Client: The site on this target is mostly greasy. Leu38, Leu41, Val45 and Leu62 line it with aliphatic side chains, and Tyr101 and Phe105 add aromatic rings. Yet its edges are polar, with Asn48 on one side and Glu93 and Arg117 on another. A binder has to fill the greasy part closely and still satisfy the charges around it. The target is a DUF7426 family protein from Brachybacterium massiliense, and the binder is a small helical protein that lays helix 1 and helix 5 against it.
Target sequence: MKDLSAFAADTLDINLGRGRKVSIDPPSAADGAKLAALVTLGAAVATNDVNDGVNAIAQNLLKDLDTEGLHRLAVGDAYDTMLEQGWPGKDVETVCTYATYYWTFGEDTADQILESREKGPRGKLRRRGRN
Starting binder, the first parent sequence: SKALLLKYILQFFAIFLGGGLDFEEVMEEVKKESGNDDFDFETLAKNPELFKKFMKKLKKKYPDKVTEEQVENMLNIRKIIFGQ

Folding the sequences together gives this model.
């Protein structure tokens, strides 16, 4: 048996503070393919490349996923953990969104995207501004 | 799930434009004009006229990033998702 454990993907560990911590496993190959499909749809609109193939991707995602399934693409079983612990809906959404960026573009891009999405020009999402 | 799917597509669209698009501010403008105090993204996504207004305001606010063709493409994606 060949040992490849040194090349295995690591978990994504998120800490929102106040005891809200979650560990997210890498998405399955199937869930990863669906995440890539979401990226493809967004890119197609941005680059004006919407066609029958793109429309088919949207229909297949809609057929295969409900709301719970869409959240689970990037966070898997961590979704249930957050719900069982009674996390605010906004915190669940933040984690699902960050994980989605993390698995599709990596940590540096995900951090940058989340910071750039803070309300107002000062970029004040997680740091409480300049304090 | 249809509204959530559209939301993810819109979010990735914004990422490919380089970010910096304040969807919440534009949604608030549409909310005020609609007179609906219980306005959320699902309400916006389900209504083709409200979503069209949202996309046009987004283009007006970010004319250097959002084009008319992209607006039409996003409206078409919504139509496919919701069947209308």
């Amino acid at each position: 048996m060949k040992d490849l454990s040194a090349f295995a993907a690591d978990t994504l560990d998120i800490n929102l503070g106040r005891g809200r911590k979650v560990s997210i496993d890498p998405p399955s190959a199937a869930d990863g393919a669906k995440l890539a499909a979401l990226v493809t749809l967004g890119a197609a609109v941005a680059t004006n490349d919407v066609n029958d193939g793109v429309n088919a991707i949207a229909q297949n995602l809609l057929k295969d996923l409900d709301t719970e399934g869409l959240h689970r693409l990037a966070v898997g079983d961590a979704y249930d953990t957050m719900l069982e612990q009674g996390w605010p809906g906004k915190d669940v959404e933040t984690v699902c969104t960050y994980a989605t960026y993390y698995w599709t573009f990596g940590e540096d891009t995900a951090d940058q995207i989340l910071e750039s999405r803070e309300k107002g020009p000062r970029g004040k999402l997680r740091r409480r501004g300049r304090n | 799930s249809k509204a959530l799917l559209l939301k993810y597509i819109l979010q990735f669209f914004a990422i490919f434009l380089g970010g910096g698009l304040d969807f919440e501010e534009v949604m608030e403008e549409v909310k005020k004009e609609s007179g609906n105090d219980d306005f959320d993204f699902e309400t916006l996504a389900k209504n083709p006229e409200l979503f069209k207004k949202f996309m046009k305001k987004l283009k007006k606010k970010y004319p250097d990033k959002v084009t008319e063709e992209q607006v039409e493409n996003m409206l078409n994606i919504r139509k496919i998702i919701f069947g209308q």

Consultant: One caution applies throughout: every structure and every outcome discussed here is a computer prediction, not a laboratory measurement. Whether any of these designs really binds is unknown.

Client: Should p.Ile9Leu go into the affinity-maturation round? Binder position 9 is in the middle of helix 1.

Consultant: No; it is predicted to weaken binding, so the parent sequence stays as it is. Ile9 rests on target Leu41, and Leu9 reaches both Leu38 and Leu41. The extra contact does not explain the loss. The two side chains are equally large and greasy, so the difference in their shape may be what matters.

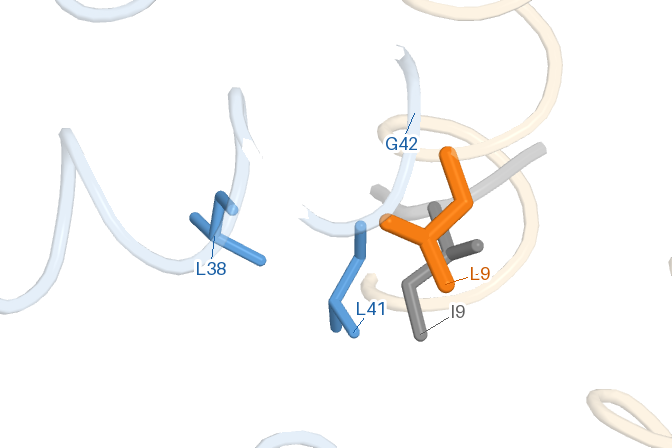
Binder p.Ile9Leu, with the old side chain in gray, the new one in orange and target residues Leu38, Leu41 and Gly42 in blue. These views use one predicted model apiece and draw its polar contacts as dashes; only those that persist from model to model count as bonds in the text.

Client: What does p.Glu24Gln do to predicted affinity for the target? This replacement removes a negative charge at the start of helix 2.

Consultant: It leaves the predicted affinity about where it was, and the parent sequence is kept. Neither Glu24 nor Gln24 holds a steady contact with the target, so a lost charge here probably has little to act on.

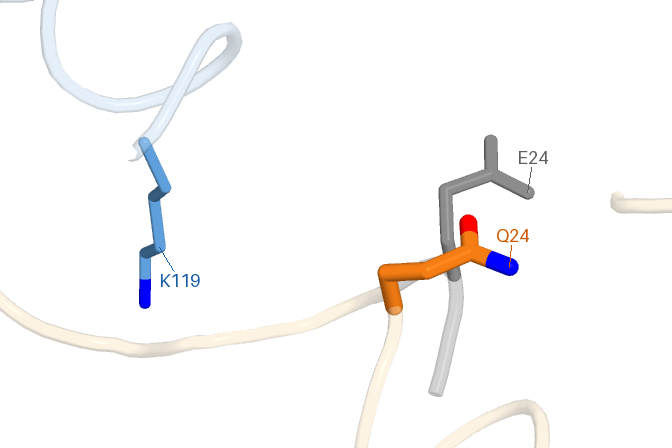
Binder p.Glu24Gln, with target residue Lys119.

Client: If the parent sequence acquires p.Gln11Ala, which way would predicted binding move? Position 11 is on helix 1, and the replacement trims a polar side chain to a methyl group.

Consultant: Probably nowhere; predicted binding stays flat and the parent sequence does not change. Gln11 only grazes target Tyr101, while Ala11 sits against it more firmly. The glutamine's polar group has no partner on the target, which may be why it can be spared.

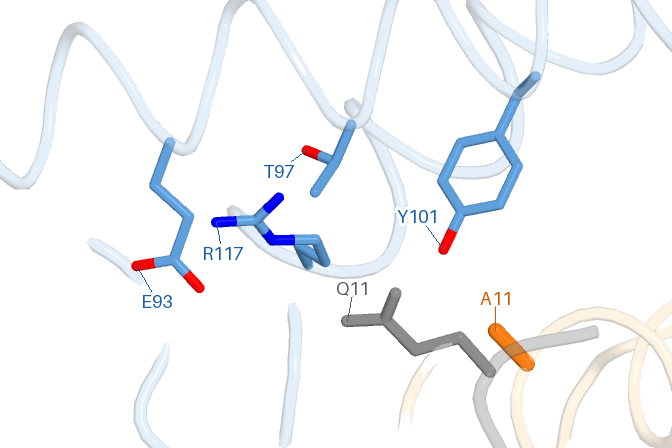
Binder p.Gln11Ala, with target residues Glu93, Thr97, Tyr101 and Arg117.

Client: Is the p.Ile15Val + p.Gln70Asn variant predicted to bind the target more tightly than the parent sequence? One replacement trims a greasy side chain on helix 1, and the other shortens a polar one on helix 5.

Consultant: Yes, it is predicted to bind more tightly, and it becomes the new parent sequence. Ile15 touches Tyr101, Phe105 and Ile113; Val15 keeps only Phe105. On helix 5, the Gln70 side chain hydrogen-bonds to the backbone of Ala46. Asn70 bonds instead to the backbone of Val45 and also to Asn48, while the binder's own backbone keeps its bond to Asn48. The added polar contact may help, but the two replacements are not separated.

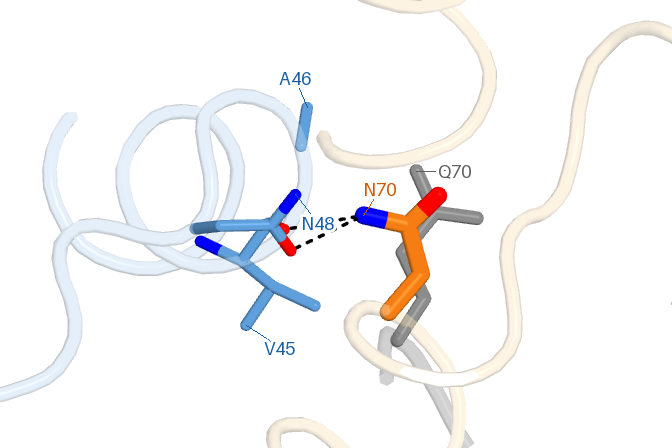
Binder p.Gln70Asn, with target residues Val45, Ala46 and Asn48.

Client: Is the p.Phe13Ile variant expected to keep, gain or lose binding? Position 13 is on helix 1, and the replacement swaps an aromatic ring for a smaller aliphatic group.

Consultant: Likely to lose it, and by a large margin; the parent sequence stands. Phe13 lies against Val45 and Ala46. Ile13 keeps Val45 and meets Gly42 but gives up Ala46, which the binder's Phe16 then covers. Lys7 also loses its salt bridge with target Glu93. The smaller side chain probably fills this greasy spot less well.

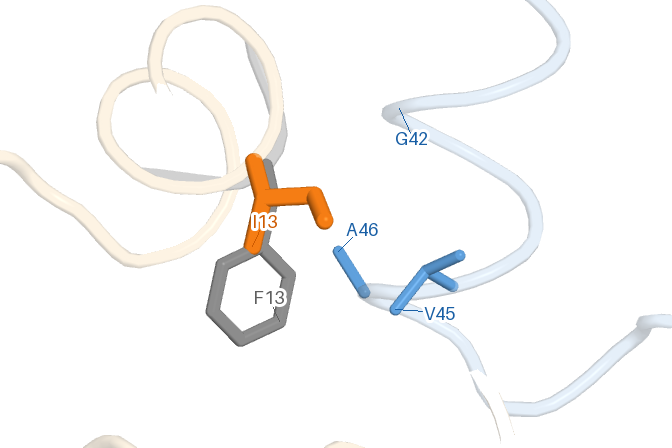
Binder p.Phe13Ile, with target residues Gly42, Val45 and Ala46.

Client: Should p.Leu4Met + p.Phe12Tyr + p.Phe13Leu go into the round? All three are on helix 1.

Consultant: No; the combination is predicted to weaken binding, and the parent sequence is unchanged. Met4 keeps Leu70 and His71 but drops Thr67. Tyr12 holds all of Phe12's contacts and adds hydrogen bonds to Thr104 and to the backbone of Thr100. Leu13 still touches Val45 and Ala46. The contacts look nearly intact, so they do not account for the loss, and no single replacement can be blamed from this step.

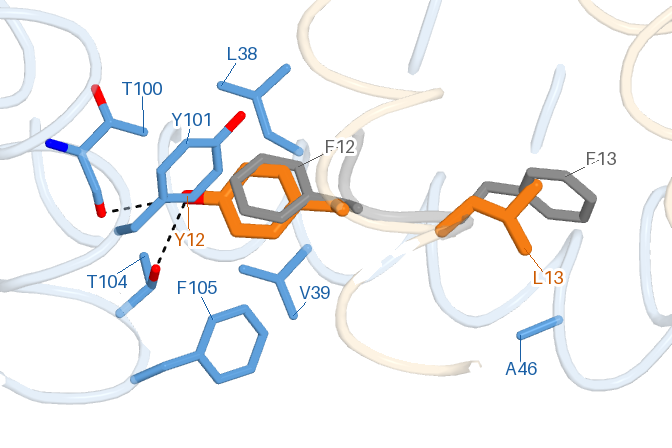
Binder p.Phe12Tyr and p.Phe13Leu, with target residues Leu38, Val39, Ala46, Thr100, Tyr101, Thr104 and Phe105.

Client: What does p.Phe12Leu, taken alone, do to predicted affinity? It removes the aromatic ring at position 12.

Consultant: It reduces it, by prediction, and the parent sequence stays. Phe12 spans Leu38, Val39, Thr100, Tyr101, Thr104 and Phe105. Leu12 keeps Leu38, Val39, Tyr101 and Phe105 but no longer reaches the two threonines. The likely reason is the loss of a broad, flat ring from a site that has room for one.

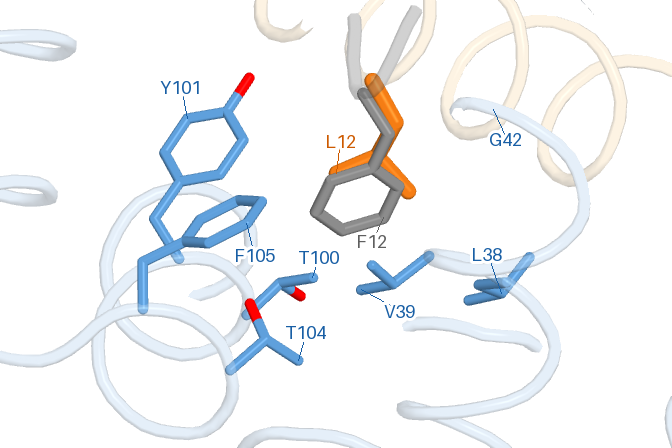
Binder p.Phe12Leu, with target residues Leu38, Val39, Gly42, Thr100, Tyr101, Thr104 and Phe105.

Client: If the parent sequence acquires p.Ile80Val, which direction would predicted binding move? Position 80 is near the end of helix 5, and the replacement takes away one carbon.

Consultant: Upward, most likely; the variant becomes the parent sequence. Ile80 and Val80 both rest on target Asn55 and Gln59, so the direct contacts do not explain the predicted gain. The one addition is elsewhere, where the binder's Ile77 now meets Val50.

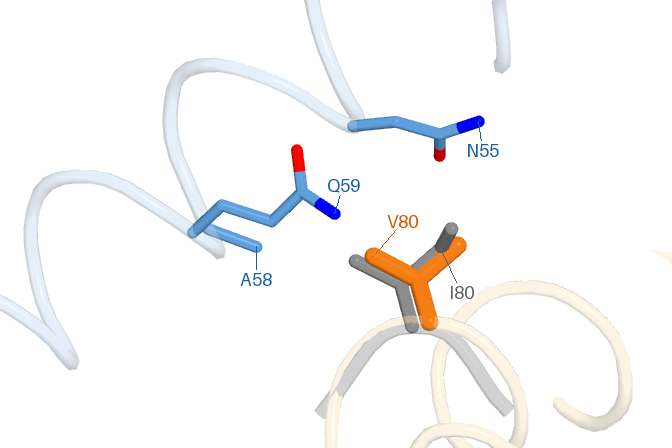
Binder p.Ile80Val, with target residues Asn55, Ala58 and Gln59.

Client: Is the p.Val15Ile + p.Glu24Pro + p.Ile77Leu variant predicted to bind more tightly than the parent sequence? It restores the original isoleucine on helix 1, puts a proline at the start of helix 2 and reshapes a greasy side chain on helix 5.

Consultant: Yes, predicted binding is tighter, and this is the new parent sequence. Val15 touches Tyr101, Phe105 and Ile113, while Ile15 lies against Phe105 and Thr109. Glu24 only brushes Lys119, and Pro24 has no steady contact. Ile77 rests on Val50, whereas Leu77 makes only light contacts around Val45 and Val54. Elsewhere, Lys2 gains Leu62 and Tyr8 gains Thr97. Which replacement helps cannot be told.

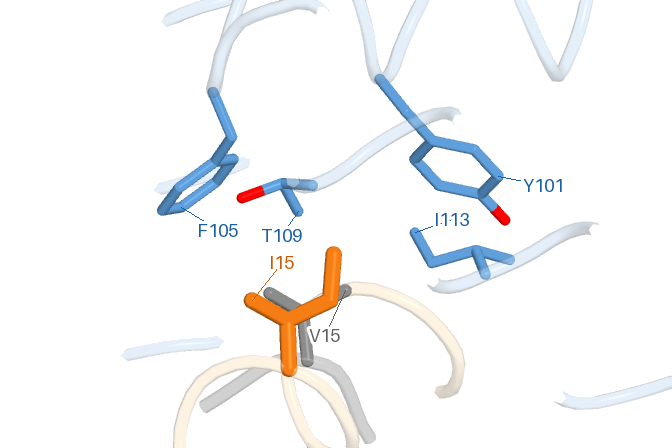
Binder p.Val15Ile, with target residues Tyr101, Phe105, Thr109 and Ile113.

Client: Is the p.Lys7Leu + p.Glu25Ile + p.Glu69Gln variant expected to keep, gain or lose binding? It removes charges from helix 1, helix 2 and helix 5.

Consultant: Likely to lose it, so the parent sequence remains. Lys7 lies only loosely near target Glu93, and Leu7 has no steady contact. Position 25 is clear of the target before and after, and Glu69 and Gln69 both rest on Asn48. Losing a positive charge near Glu93 may contribute, but the contacts explain little and the three replacements are not separated.

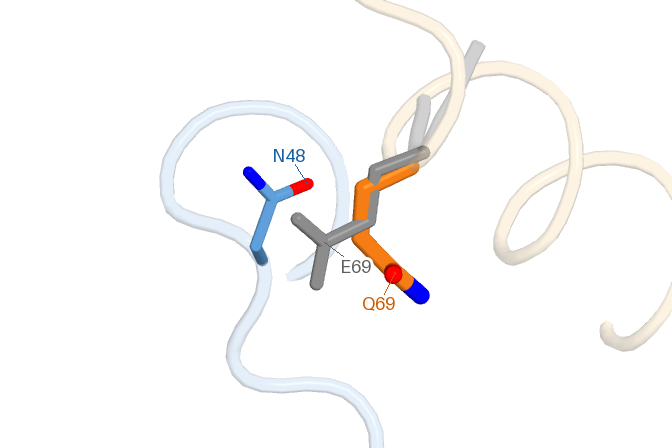
Binder p.Glu69Gln, with target residue Asn48.

Client: Should p.Gln11Glu go into the round? It places a negative charge on helix 1, at the position where alanine was considered earlier.

Consultant: Yes; it is predicted to strengthen binding, and it is carried forward as the parent sequence. Gln11 touches only Tyr101. Glu11 keeps that contact and adds a salt bridge to Arg117, which the binder's Pro24 now also touches. Opposite charges probably account for the gain.

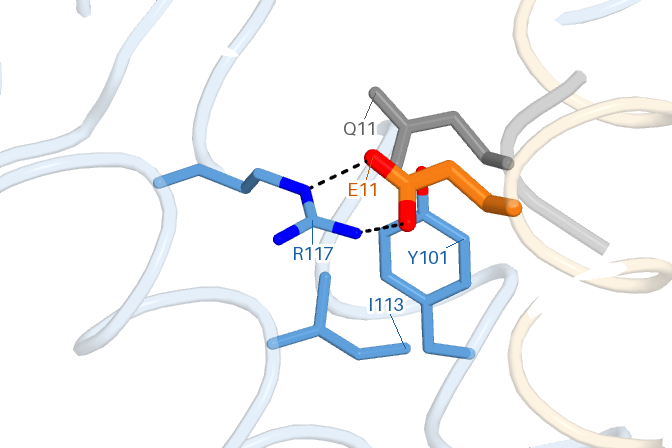
Binder p.Gln11Glu, with target residues Tyr101, Ile113 and Arg117.

Client: What does p.Lys7Tyr + p.Ile9Phe + p.Ile15Glu do to predicted affinity? Helix 1 receives two aromatic rings and a negative charge.

Consultant: It reduces it greatly, by prediction; the parent sequence is kept. Lys7 is loosely near Glu93, and Tyr7 only grazes Tyr101 and Arg117. Phe9 adds Leu38 to Ile9's contact with Leu41. Ile15 lies against Phe105, Thr109 and Ile113; Glu15 loses Ile113 and gains a hydrogen bond to Thr109. A charge in such greasy surroundings is a plausible cause, though the replacements come together.

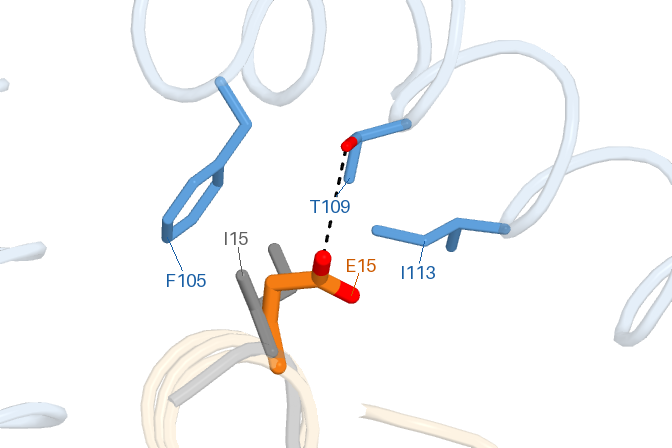
Binder p.Ile15Glu, with target residues Phe105, Thr109 and Ile113.

Client: If the parent sequence acquires p.Leu5Met + p.Phe12Trp, where would predicted binding go? Both positions are on helix 1, and position 12 receives a larger ring system.

Consultant: Downward, most likely, and a long way; the parent sequence stays. Met5 reaches Leu38 and Leu70 as well as Leu5's partner, Leu62. Trp12 loses Tyr101 but gains Thr100 and a hydrogen bond to Thr104. Meanwhile Lys2 leaves Leu62 and Tyr8 leaves Leu38. Tryptophan may be too bulky here, but its effect is not separated from that of Met5.

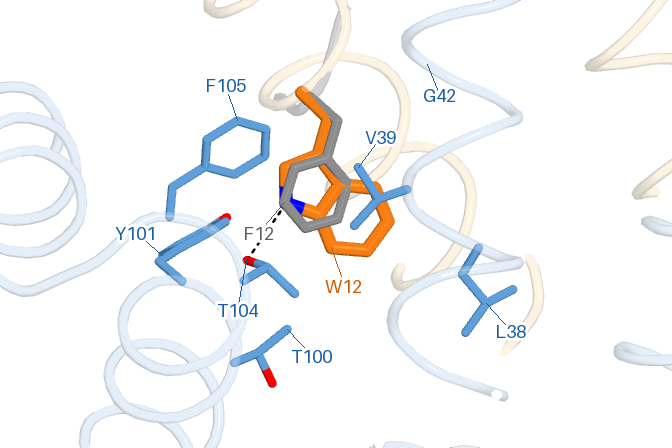
Binder p.Phe12Trp, with target residues Leu38, Val39, Gly42, Thr100, Tyr101, Thr104 and Phe105.

Client: Is the p.Leu5Pro + p.Lys7Tyr + p.Phe23Ile variant predicted to bind more tightly than the parent sequence? The first two are on helix 1 and the third is at the start of helix 2.

Consultant: No; predicted binding is weaker, and the parent sequence does not change. Leu5 rests on Leu62, while Pro5 shifts to Leu65 and Leu70. Tyr7 again only grazes Tyr101 and Arg117. Phe23 lies on Arg117, and Ile23 loses that contact. The lost ring over Arg117 may matter, but nothing here isolates it.

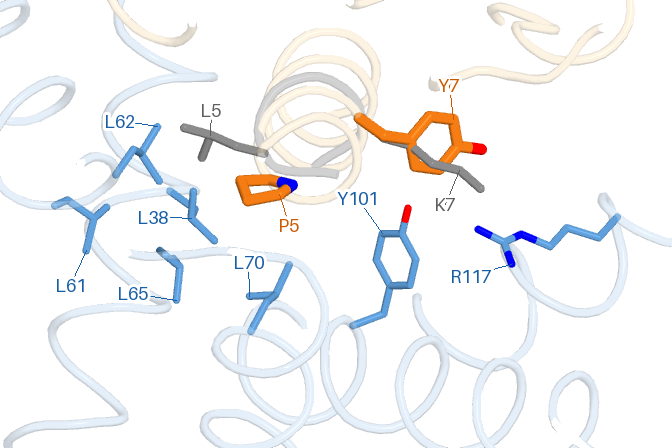
Binder p.Leu5Pro and p.Lys7Tyr, with target residues Leu38, Leu61, Leu62, Leu65, Leu70, Tyr101 and Arg117.

Client: Is the p.Phe16Val variant expected to keep, gain or lose binding? Position 16 is near the end of helix 1, and the replacement is much smaller.

Consultant: Likely to keep it, with no clear change, so the parent sequence remains. Phe16 covers Val39, Gly42, Ala43 and Phe105; Val16 touches only Ala43 and Ala46. The binder's Phe12 gains Thr100 and Leu17 gains Ala46, which may make up for the lost bulk.

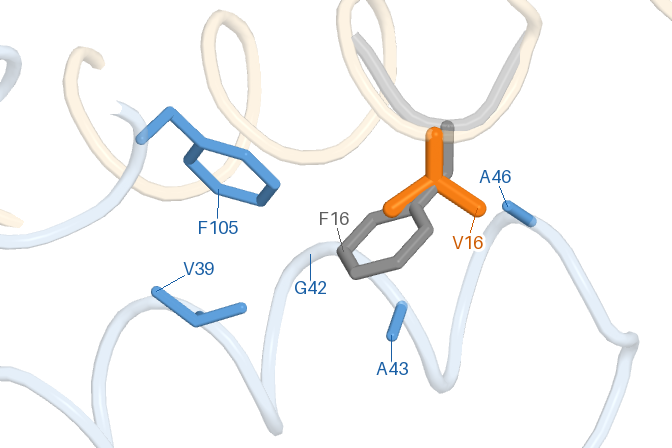
Binder p.Phe16Val, with target residues Val39, Gly42, Ala43, Ala46 and Phe105.

Client: Should p.Leu5Pro + p.Phe23Ile go into the round, this time with Lys7 left in place?

Consultant: No; it is predicted to weaken binding, and the parent sequence stands. Pro5 keeps Leu62 and adds Leu70, while Ile23 again loses Arg117. Lys2 also leaves Leu62. Since binding is predicted to fall even with Lys7 present, Tyr7 is not needed to explain the earlier loss. Proline generally suits the inside of a helix poorly, which may contribute, but positions 5 and 23 remain unseparated.

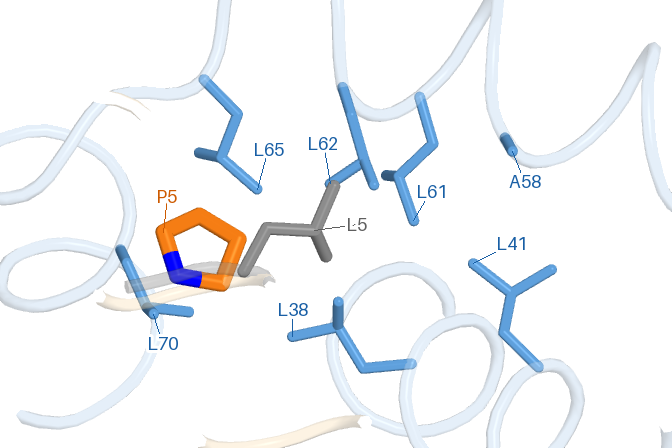
Binder p.Leu5Pro, with target residues Leu38, Leu41, Ala58, Leu61, Leu62, Leu65 and Leu70.

Client: What does p.Phe12Tyr do to predicted affinity when it comes alone? It keeps the ring and adds a hydroxyl group.

Consultant: It leaves predicted affinity about the same, and the parent sequence is retained. Tyr12 keeps Phe12's contacts with Leu38, Val39, Tyr101, Thr104 and Phe105, and adds hydrogen bonds to Thr104 and the backbone of Thr100. The cost of burying a polar group may offset those bonds. The result also suggests that the earlier triple replacement suffers mainly from Met4, Leu13 or both, although the parent sequence was different then.

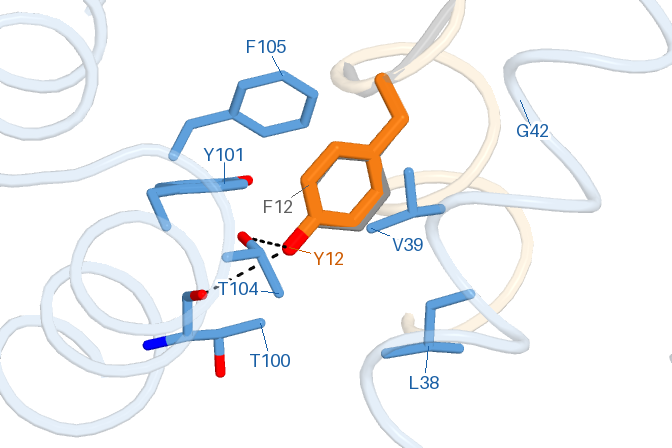
Binder p.Phe12Tyr, with target residues Leu38, Val39, Gly42, Thr100, Tyr101, Thr104 and Phe105.

Client: If the parent sequence acquires p.Tyr8Leu + p.Glu11Tyr, which way would predicted binding move? On helix 1, one ring disappears and another replaces a charge.

Consultant: Downward, most likely, and by a large amount; the parent sequence stays. Tyr8 touches Leu38, Thr97, Thr100 and Tyr101 and hydrogen-bonds to Thr100. Leu8 keeps only Leu38 and adds Leu70. Tyr11 still touches Tyr101 and Arg117 but cannot form Glu11's salt bridge. Lys7 gains one with Glu93, evidently not enough to compensate. Lost polar and charged partners probably matter, in shares that cannot be assigned.

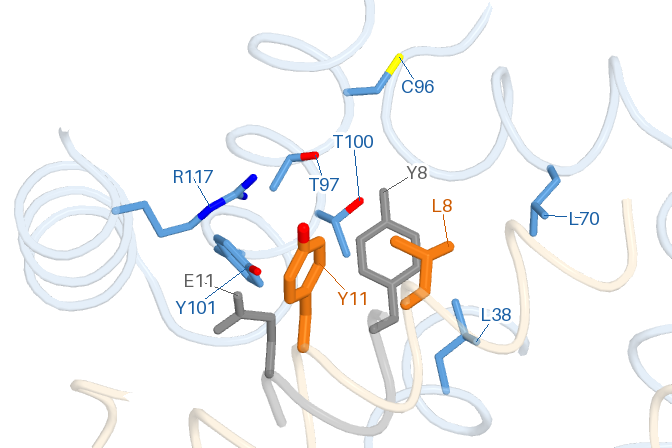
Binder p.Tyr8Leu and p.Glu11Tyr, with target residues Leu38, Leu70, Cys96, Thr97, Thr100, Tyr101 and Arg117.

Client: Is the p.Arg78Tyr variant predicted to bind more tightly than the parent sequence? Position 78 is on helix 5.

Consultant: No, predicted binding is essentially unchanged, and the parent sequence is kept. Neither Arg78 nor Tyr78 has a steady contact with the target, which probably explains the small effect. Nearby, Asn73 trades its hydrogen bond to Asn48 for looser contact with Asn48 and Val45.

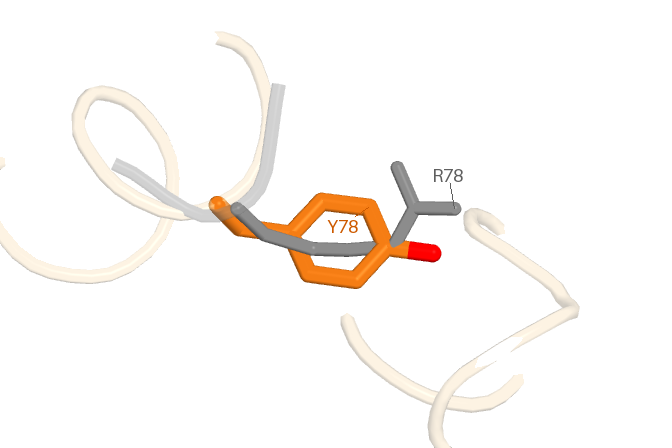
Binder p.Arg78Tyr, where no target residue is close enough to be drawn.

Client: Which design is the overall best, then, and how does it differ from the start?

Consultant: It is the parent sequence established by p.Gln11Glu. Compared with the start, it carries p.Gln11Glu + p.Glu24Pro + p.Gln70Asn + p.Ile77Leu + p.Ile80Val, with Ile15 back to its original identity. Its binding is predicted to be far better than the starting design's.
Final binder: SKALLLKYILEFFAIFLGGGLDFPEVMEEVKKESGNDDFDFETLAKNPELFKKFMKKLKKKYPDKVTEENVENMLNLRKVIFGQ

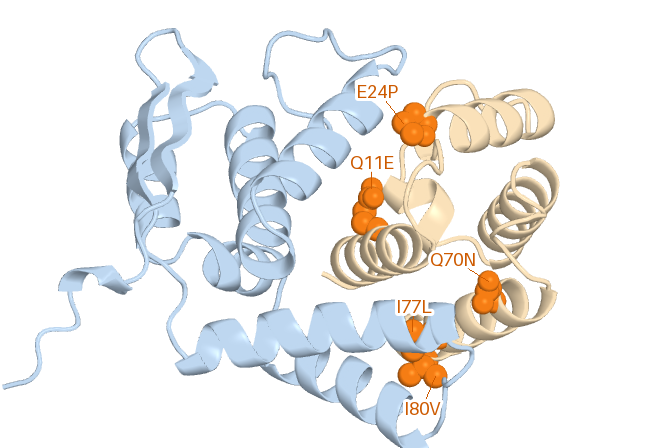
The whole final complex, with the target in pale blue, the binder in pale orange and the side chains that differ from the start as orange spheres.

Client: What does this target want from a binder?

Consultant: The predictions favor a greasy, closely fitted helix 1. Position 12 wants a phenylalanine or tyrosine ring; leucine is too little, and tryptophan is suspect. Position 13 favors phenylalanine over isoleucine, and probably over leucine. Position 9 favors isoleucine over leucine. Position 15 suits an aliphatic side chain, with glutamate a doubtful choice, while position 16 tolerates valine in place of phenylalanine.

Around that core, the predictions favor polar groups with a definite partner. Glutamate at 11 answers Arg117, where glutamine and alanine are about equal to each other. Tyr8 bonds to Thr100 and looks worth keeping, though it was replaced only together with Glu11. On helix 5, Asn70 and Asn73 serve Asn48, and valine is preferred to isoleucine at 80. Leu5, Lys7 and Phe23 are best left alone, though their replacements were never judged singly. Positions away from the target, such as 78, offer little to gain. The things to avoid are shrinking the rings at 12 and 13, putting charge into the greasy center, and assuming that more contacts mean a better predicted affinity.